Side-chain edits in a minibinder against bacterial sorbitol dehydrogenase

The target, bacterial sorbitol dehydrogenase or a portion of it: MLLNNKIAVITGAASERGIGRATAACFAAQGARVAILDLDSRAAAHAAQQLGDGHLGLAADVADPQAVSQAVAQILAHYGRIDVLVNNAGITQPVKTLEIGMQDYDRVLDVSLRGTLLMSQAVIPAMRANGGGSIVCLSSVSAQRGGGIFGGPHYSAAKAGVLGLAKAMAREFAPEQIRINSITPA

The starting 64-residue minibinder: MIDFEPSNAVIEDLIINALILAILAANGIDVEEALEDIREILEELKRRGELYEETREEVGKILQ

Predicted complex (target, then binder):
Amino acid sequence: MLLNNKIAVITGAASERGIGRATAACFAAQGARVAILDLDSRAAAHAAQQLGDGHLGLAADVADPQAVSQAVAQILAHYGRIDVLVNNAGITQPVKTLEIGMQDYDRVLDVSLRGTLLMSQAVIPAMRANGGGSIVCLSSVSAQRGGGIFGGPHYSAAKAGVLGLAKAMAREFAPEQIRINSITPA
Amino acid sequence: MIDFEPSNAVIEDLIINALILAILAANGIDVEEALEDIREILEELKRRGELYEETREEVGKILQ
Repeated sequence: MLLNNKIAVITGAASERGIGRATAACFAAQGARVAILDLDSRAAAHAAQQLGDGHLGLAADVADPQAVSQAVAQILAHYGRIDVLVNNAGITQPVKTLEIGMQDYDRVLDVSLRGTLLMSQAVIPAMRANGGGSIVCLSSVSAQRGGGIFGGPHYSAAKAGVLGLAKAMAREFAPEQIRINSITPA
Repeated sequence: MIDFEPSNAVIEDLIINALILAILAANGIDVEEALEDIREILEELKRRGELYEETREEVGKILQ
């Protein structure tokens, strides 16, 4: 098993047909123990149960610093360590420039961009205590092409911000063996 | 595309990113550019003497 005994946190991972859920299932099949984070407590718990025994599903809004802190504390209380974080949570909103309301703008950036920062901030101290860890940030082709089928300009901006954030954190924490990368699907 | 600091990769990163790429590919997402980035990570690990044959074979199976 390629991830035997690793503790992996995947955000936005309760949706049955989502990339986050599939990633969690794949990691579990490779021997990882998983914490699924999503907004709905029942959906997160159900998703974790579907992966087998010993997995965790928690409600957390990744844009809320207190919710993030509490979720990570629960993960650490349950597993004792965190080895991998997959920042997958995000909101898509395919609206045109002149139709973007500021609440929607804020929410898209808060989940996709702020959520990446908050989750990374929350897990890095535990990774440091373990002598390292891996953080993967999922971006989008929208960040590079300036648009796409699934998002408007604010989504593209948020996902472009994730690229910059991940690169900066990777340089900052490399001396501590905390490795951070982004994946931009085509 | 995988955006990684080239000299910092370890075996764990190769495995984690390969597994995620396999999931993206299974969902119909074009991963060809990212596969090239995986090959660069693989070559760096081989250069550093950190790549076991079993690991290389497992990564190859993941990405098929």

The site was a largely hydrophobic surface formed by target helix residues Ile19, Ala22, Cys26 and Phe27 and strand residues Val84, Val136 and Ile183, together with Leu2, Leu3 and the basic Lys6 and Arg179. The binder laid its first helix across this surface, with the loops at either end meeting target residues 179 to 186 and its third helix touching target Leu2. All structures and binding outcomes here were predicted by computer, and none was measured. Each mutant was made from, and compared with, the best design so far, the incumbent.

Introducing p.Ile2His into the binder lowered its predicted affinity for the target. Ile2, in the N-terminal loop, had rested against target Asn181, whereas histidine found no stable partner. Binder Met1 and Asp3 also lost their backbone hydrogen bonds to target Thr184 and Ser182, and Asp3 its salt bridge to target Lys167. Isoleucine may have helped keep this segment extended along the target strand.

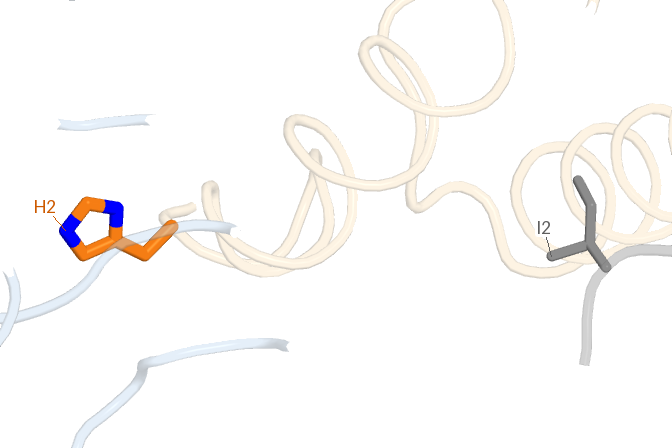
The p.Ile2His edit, with the old binder superposed on the new pose, the old side chain gray and the new orange; target residues, blue in close-ups, are too distant to appear. Each close-up shows one of several predicted models, with close polar atoms joined by dashes; the text goes by what most predictions agree on, which may be fewer bonds.

Following p.Ile2Thr, the binder was predicted to bind far more weakly. Threonine made no lasting contact, the pose shifted, and the same backbone bonds and salt bridge disappeared. Since threonine keeps isoleucine's beta branch, branching alone was apparently insufficient without the hydrophobic bulk.

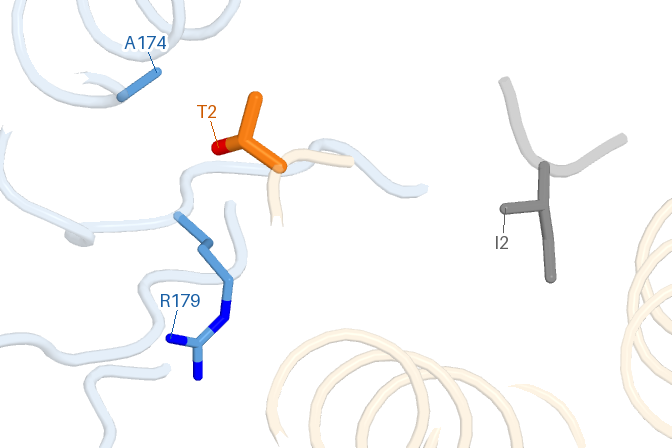
The p.Ile2Thr edit with target Ala174 and Arg179, the old binder superposed on the new pose.

With p.Leu19Met, the binder's modelled hold on the target loosened greatly. Leu19, in the first helix, had nestled among target Leu3, Cys26, Phe27 and Gln30. Methionine kept these partners and added target Leu2, so its own contacts did not explain the result. Its flexibility may have been costly, as may the loss of binder Asn17's hydrogen bond to target Asn181.

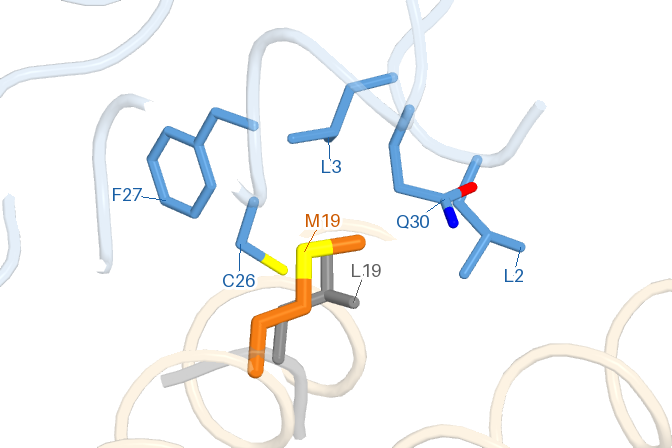
The p.Leu19Met edit with target Leu2, Leu3, Cys26, Phe27 and Gln30.

For the p.Asn8Met mutant, predicted affinity fell far below the incumbent's. Asn8, in the loop before the first helix, had only grazed target Ala174 and Arg179, and methionine settled against nothing. Binder Ile2 and Asn17 let go of target Asn181, while binder Asp13 gained a hydrogen bond to it. The damage was probably indirect, through a rearranged loop.

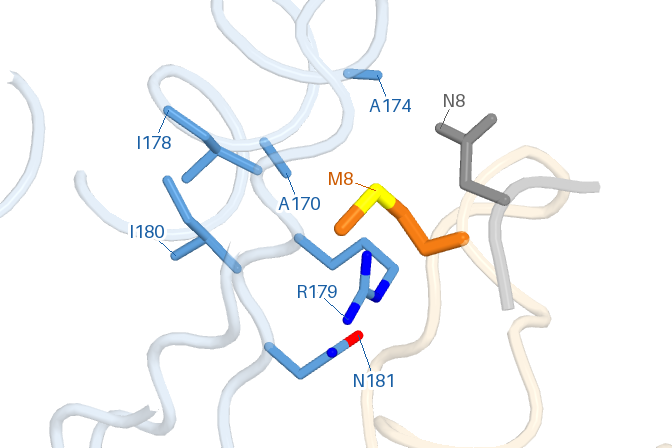
The p.Asn8Met edit with target Ala170, Ala174 and Ile178 through Asn181.

Introducing p.Ile2Ala sharply lowered the computed affinity. Alanine did not maintain the contact with target Asn181, and binder Met1 and Asp3 again lost their backbone pairing and the salt bridge. Being nonpolar was seemingly not enough in so small a side chain.

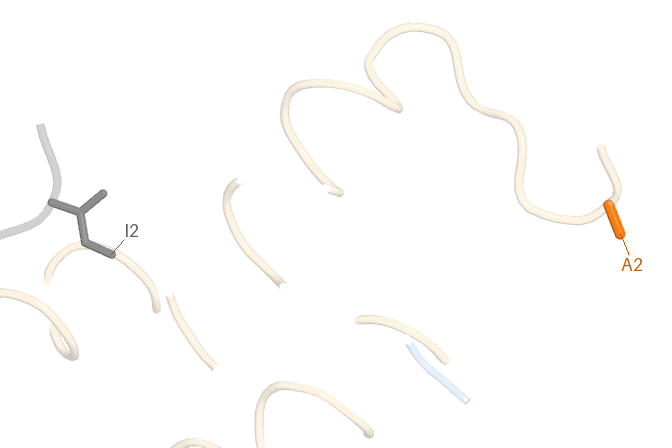
The p.Ile2Ala edit, the old binder superposed on the new pose, with no target residue in range.

Following p.Ile16Asn, the binder was expected to bind much more weakly. Ile16 had pressed against target Val84 from the first helix, and the mutant could not be placed reliably on the target. An amide facing that nonpolar surface would probably shed water without gaining hydrogen bonds in return.

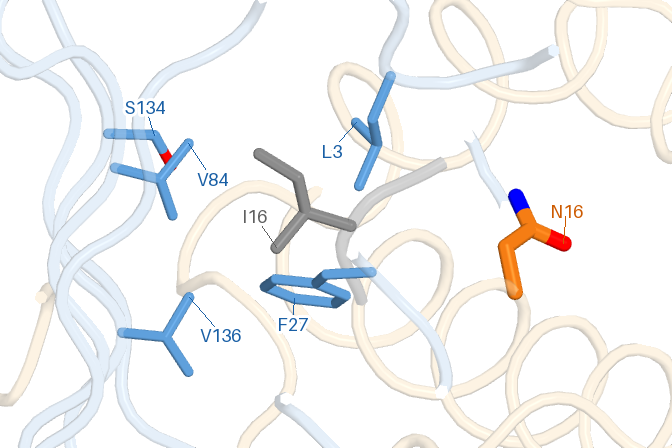
The p.Ile16Asn mutant laid onto the earlier pose, with target Leu3, Phe27, Val84, Ser134 and Val136.

With p.Glu12Asp, the predicted hold loosened. Glu12, early in the first helix, had formed salt bridges with target Lys6 and Arg179, but aspartate retained only the one to Lys6. The binder's N-terminal loop also lost contacts. The charge was the same, which suggested that glutamate's extra methylene was needed to span both partners.

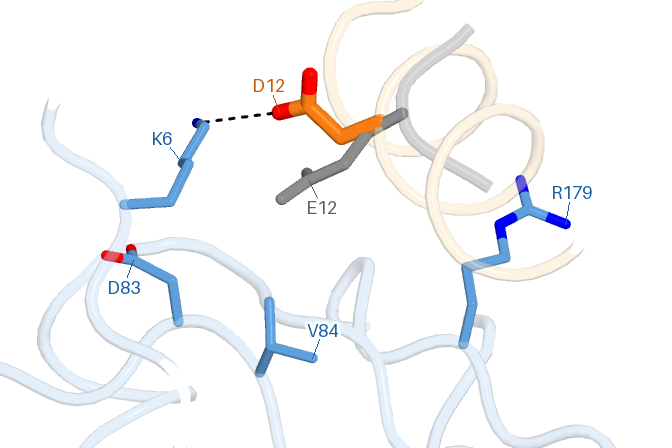
The p.Glu12Asp edit with target Lys6, Asp83, Val84 and Arg179.

For the p.Phe4Met mutant, computed affinity fell steeply relative to the incumbent. The ring had lain against target Arg179 and Asn181, while methionine held no consistent contact, and binder Met1, Ile2 and Asp3 each lost an interaction. A flat, rigid ring may brace this loop in a way a flexible chain cannot.

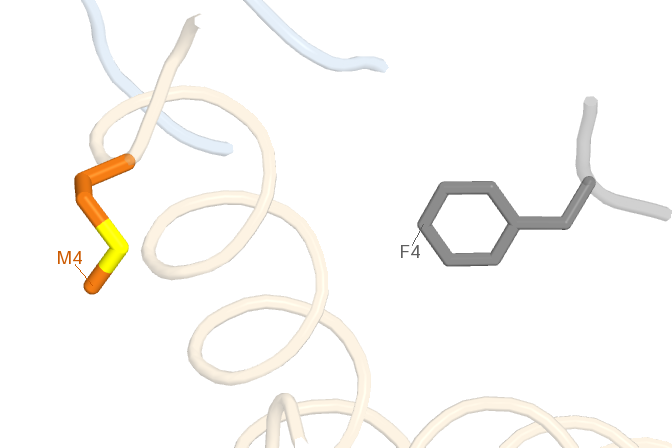
The p.Phe4Met edit, the old binder superposed on the new pose, with no target residue near enough to show.

Introducing p.Leu21Asp greatly lowered the predicted affinity. Leu21, in the first helix, had covered target Ile183, and with aspartate no dependable binding arrangement emerged. A charge beside a hydrophobic residue was a likely cause, perhaps compounded by aspartate's poor helix propensity.

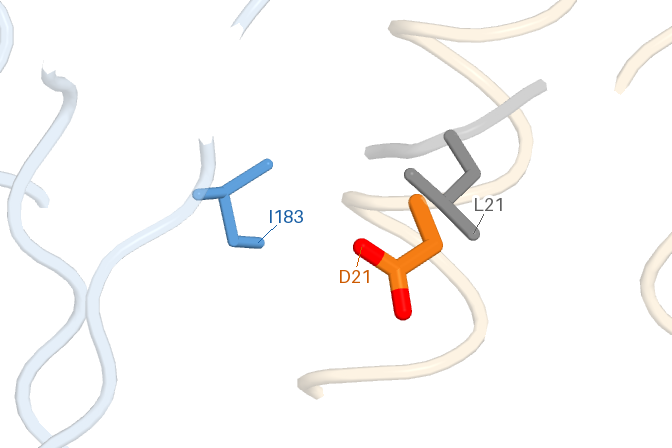
The p.Leu21Asp edit with target Ile183.

Following p.Phe4Ala, modelled binding was far weaker. Removing the ring abolished its contacts with target Arg179 and Asn181, and the preceding loop residues lost interactions as they had with methionine. New contacts between the binder's third helix and the target's N-terminus did not compensate, again pointing to a bracing role for the ring.

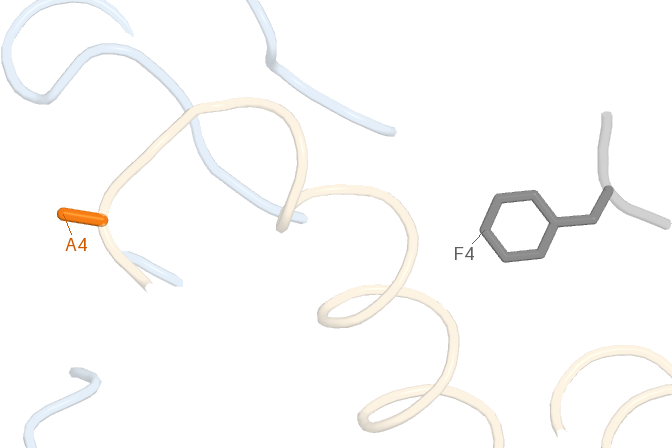
The p.Phe4Ala edit, the old binder superposed on the new pose, with no target residue within range.

With p.Asn8Phe, the binder's predicted hold tightened. Where asparagine had merely brushed the surface, phenylalanine sat against target Ala174, although binder Ile2 eased away from target Asn181. Given the methionine result at this position, ring shape probably mattered beyond hydrophobicity alone. This mutant became the incumbent.

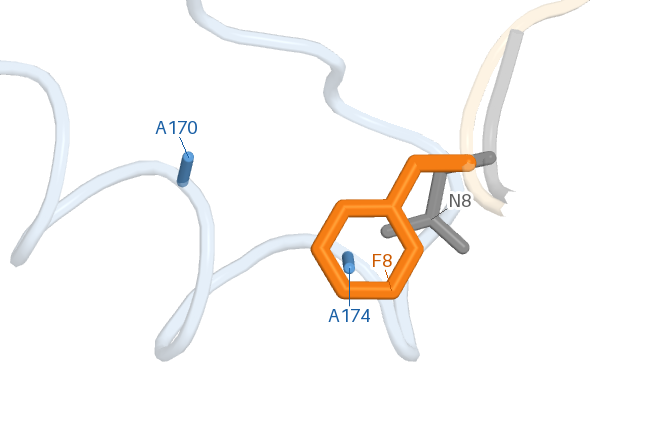
The p.Asn8Phe edit with target Ala170 and Ala174.

For the p.Ile2Gln mutant, predicted affinity fell far below that of the new incumbent. By now Ile2 only skimmed target Asn181, Ser182 and Ile183. Yet with glutamine, which found no steady partner, the flanking backbone bonds to target Thr184 and Ser182 were lost. Isoleucine's value thus seemed to lie mostly in organizing the loop.

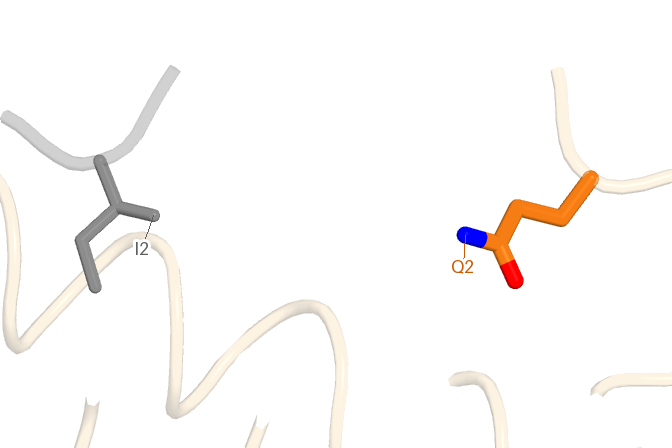
The p.Ile2Gln edit, the old binder superposed on the new pose, with no target residue close enough to appear.

Introducing p.Glu58Ile kept the computed affinity about the same. Either side chain leaned on target Leu2 from the third helix, while binder Ile15 lost its contact with target Leu3 in the mutant. Extra hydrophobicity apparently offered little here, and the edit was not kept.

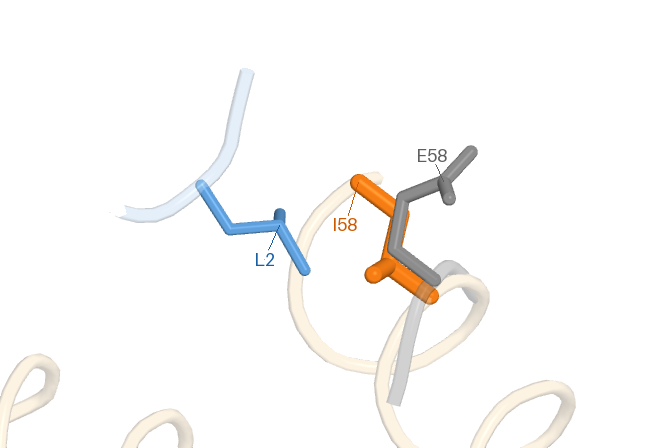
The p.Glu58Ile edit with target Leu2.

Following p.Leu19Ile, the binder was predicted to bind much more weakly. Isoleucine still met target Cys26 and Phe27 but no longer reached Leu3 or Gln30, and binder Glu12 lost its salt bridge to target Arg179. Together with the methionine mutant, this suggested a pocket suited to leucine's particular shape.

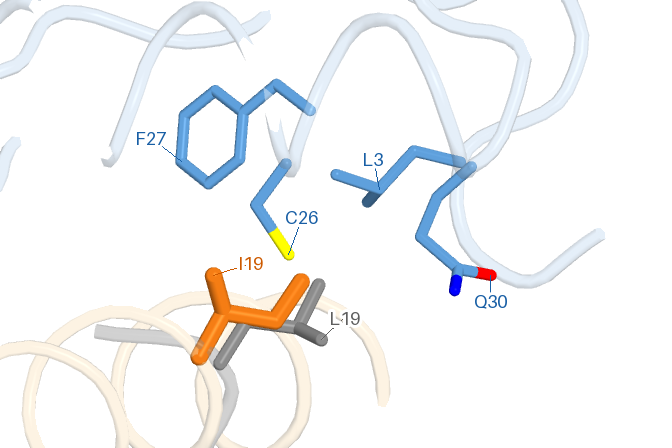
The p.Leu19Ile edit with target Leu3, Cys26, Phe27 and Gln30.

With p.Asp30Ala, the modelled hold tightened greatly. Asp30, in the loop after the first helix, had lain against target Ala186 and shared a backbone hydrogen bond with it, whereas alanine only brushed target Pro185 and Ala186. Elsewhere, binder Met1 settled onto target Ile183 and Thr184, and binder Asp3 onto target Asn181, while binder Phe4, Phe8 and Glu12 lost packing against target Arg179, Ala174 and Lys6, respectively. Releasing one loop may have let the other seat better, though these mixed changes did not fully explain so large a gain. This mutant became the incumbent.

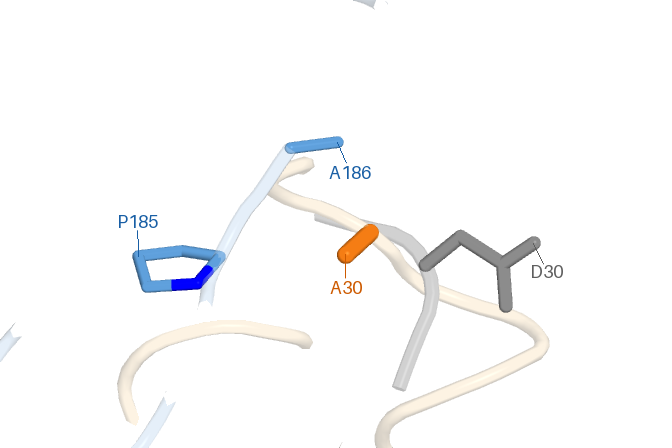
The p.Asp30Ala edit with target Pro185 and Ala186.

For the p.Asp3Ser mutant, predicted affinity stayed roughly level with the incumbent's. Serine preserved aspartate's hydrogen bonds to the backbone of target Ser182 and exchanged packing against target Asn181 for a hydrogen bond. Hydrogen bonding therefore seemed more important than charge at this loop position. The edit was not carried forward.

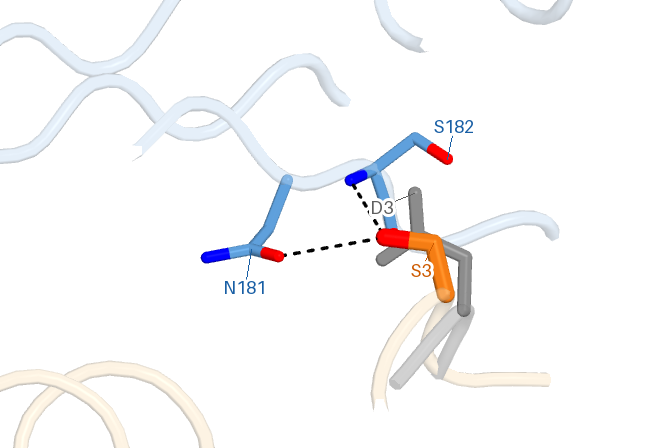
The p.Asp3Ser edit with target Asn181 and Ser182.

The best design overall carried p.Asn8Phe and p.Asp30Ala, had a confidently modelled interface, and was predicted to bind far better than the start.

Its sequence: MIDFEPSFAVIEDLIINALILAILAANGIAVEEALEDIREILEELKRRGELYEETREEVGKILQ

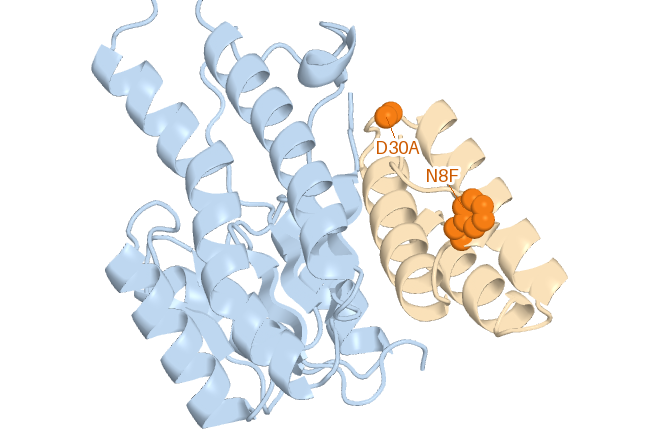
The whole final complex, with the target pale blue, the binder pale orange and the side chains that differ from the start as orange spheres.

Against this target, the predictions favored a binder helix with a well-fitted aliphatic face: Ile16 on target Val84, Leu19 against target Leu3, Cys26 and Phe27, and Leu21 on target Ile183. Binder Ile20, Ile23 and Leu24 extended that face but were not tested. Beside it, the predictions preferred the reach of Glu12 to target Lys6 and Arg179, with the untested binder Asp13 also pairing with Arg179. They favored an N-terminal loop bonded to the backbone of target Ser182 and Thr184, with isoleucine at binder position 2, a small hydrogen-bonding residue at 3, and phenylalanine at 4 and 8. Alanine was preferred to aspartate at binder position 30, while 58 accepted glutamate or isoleucine. The predictions argued against polar or charged residues on the hydrophobic face, a shorter acid at 12, and even conservative-looking replacements for binder Ile2, Phe4 or Leu19.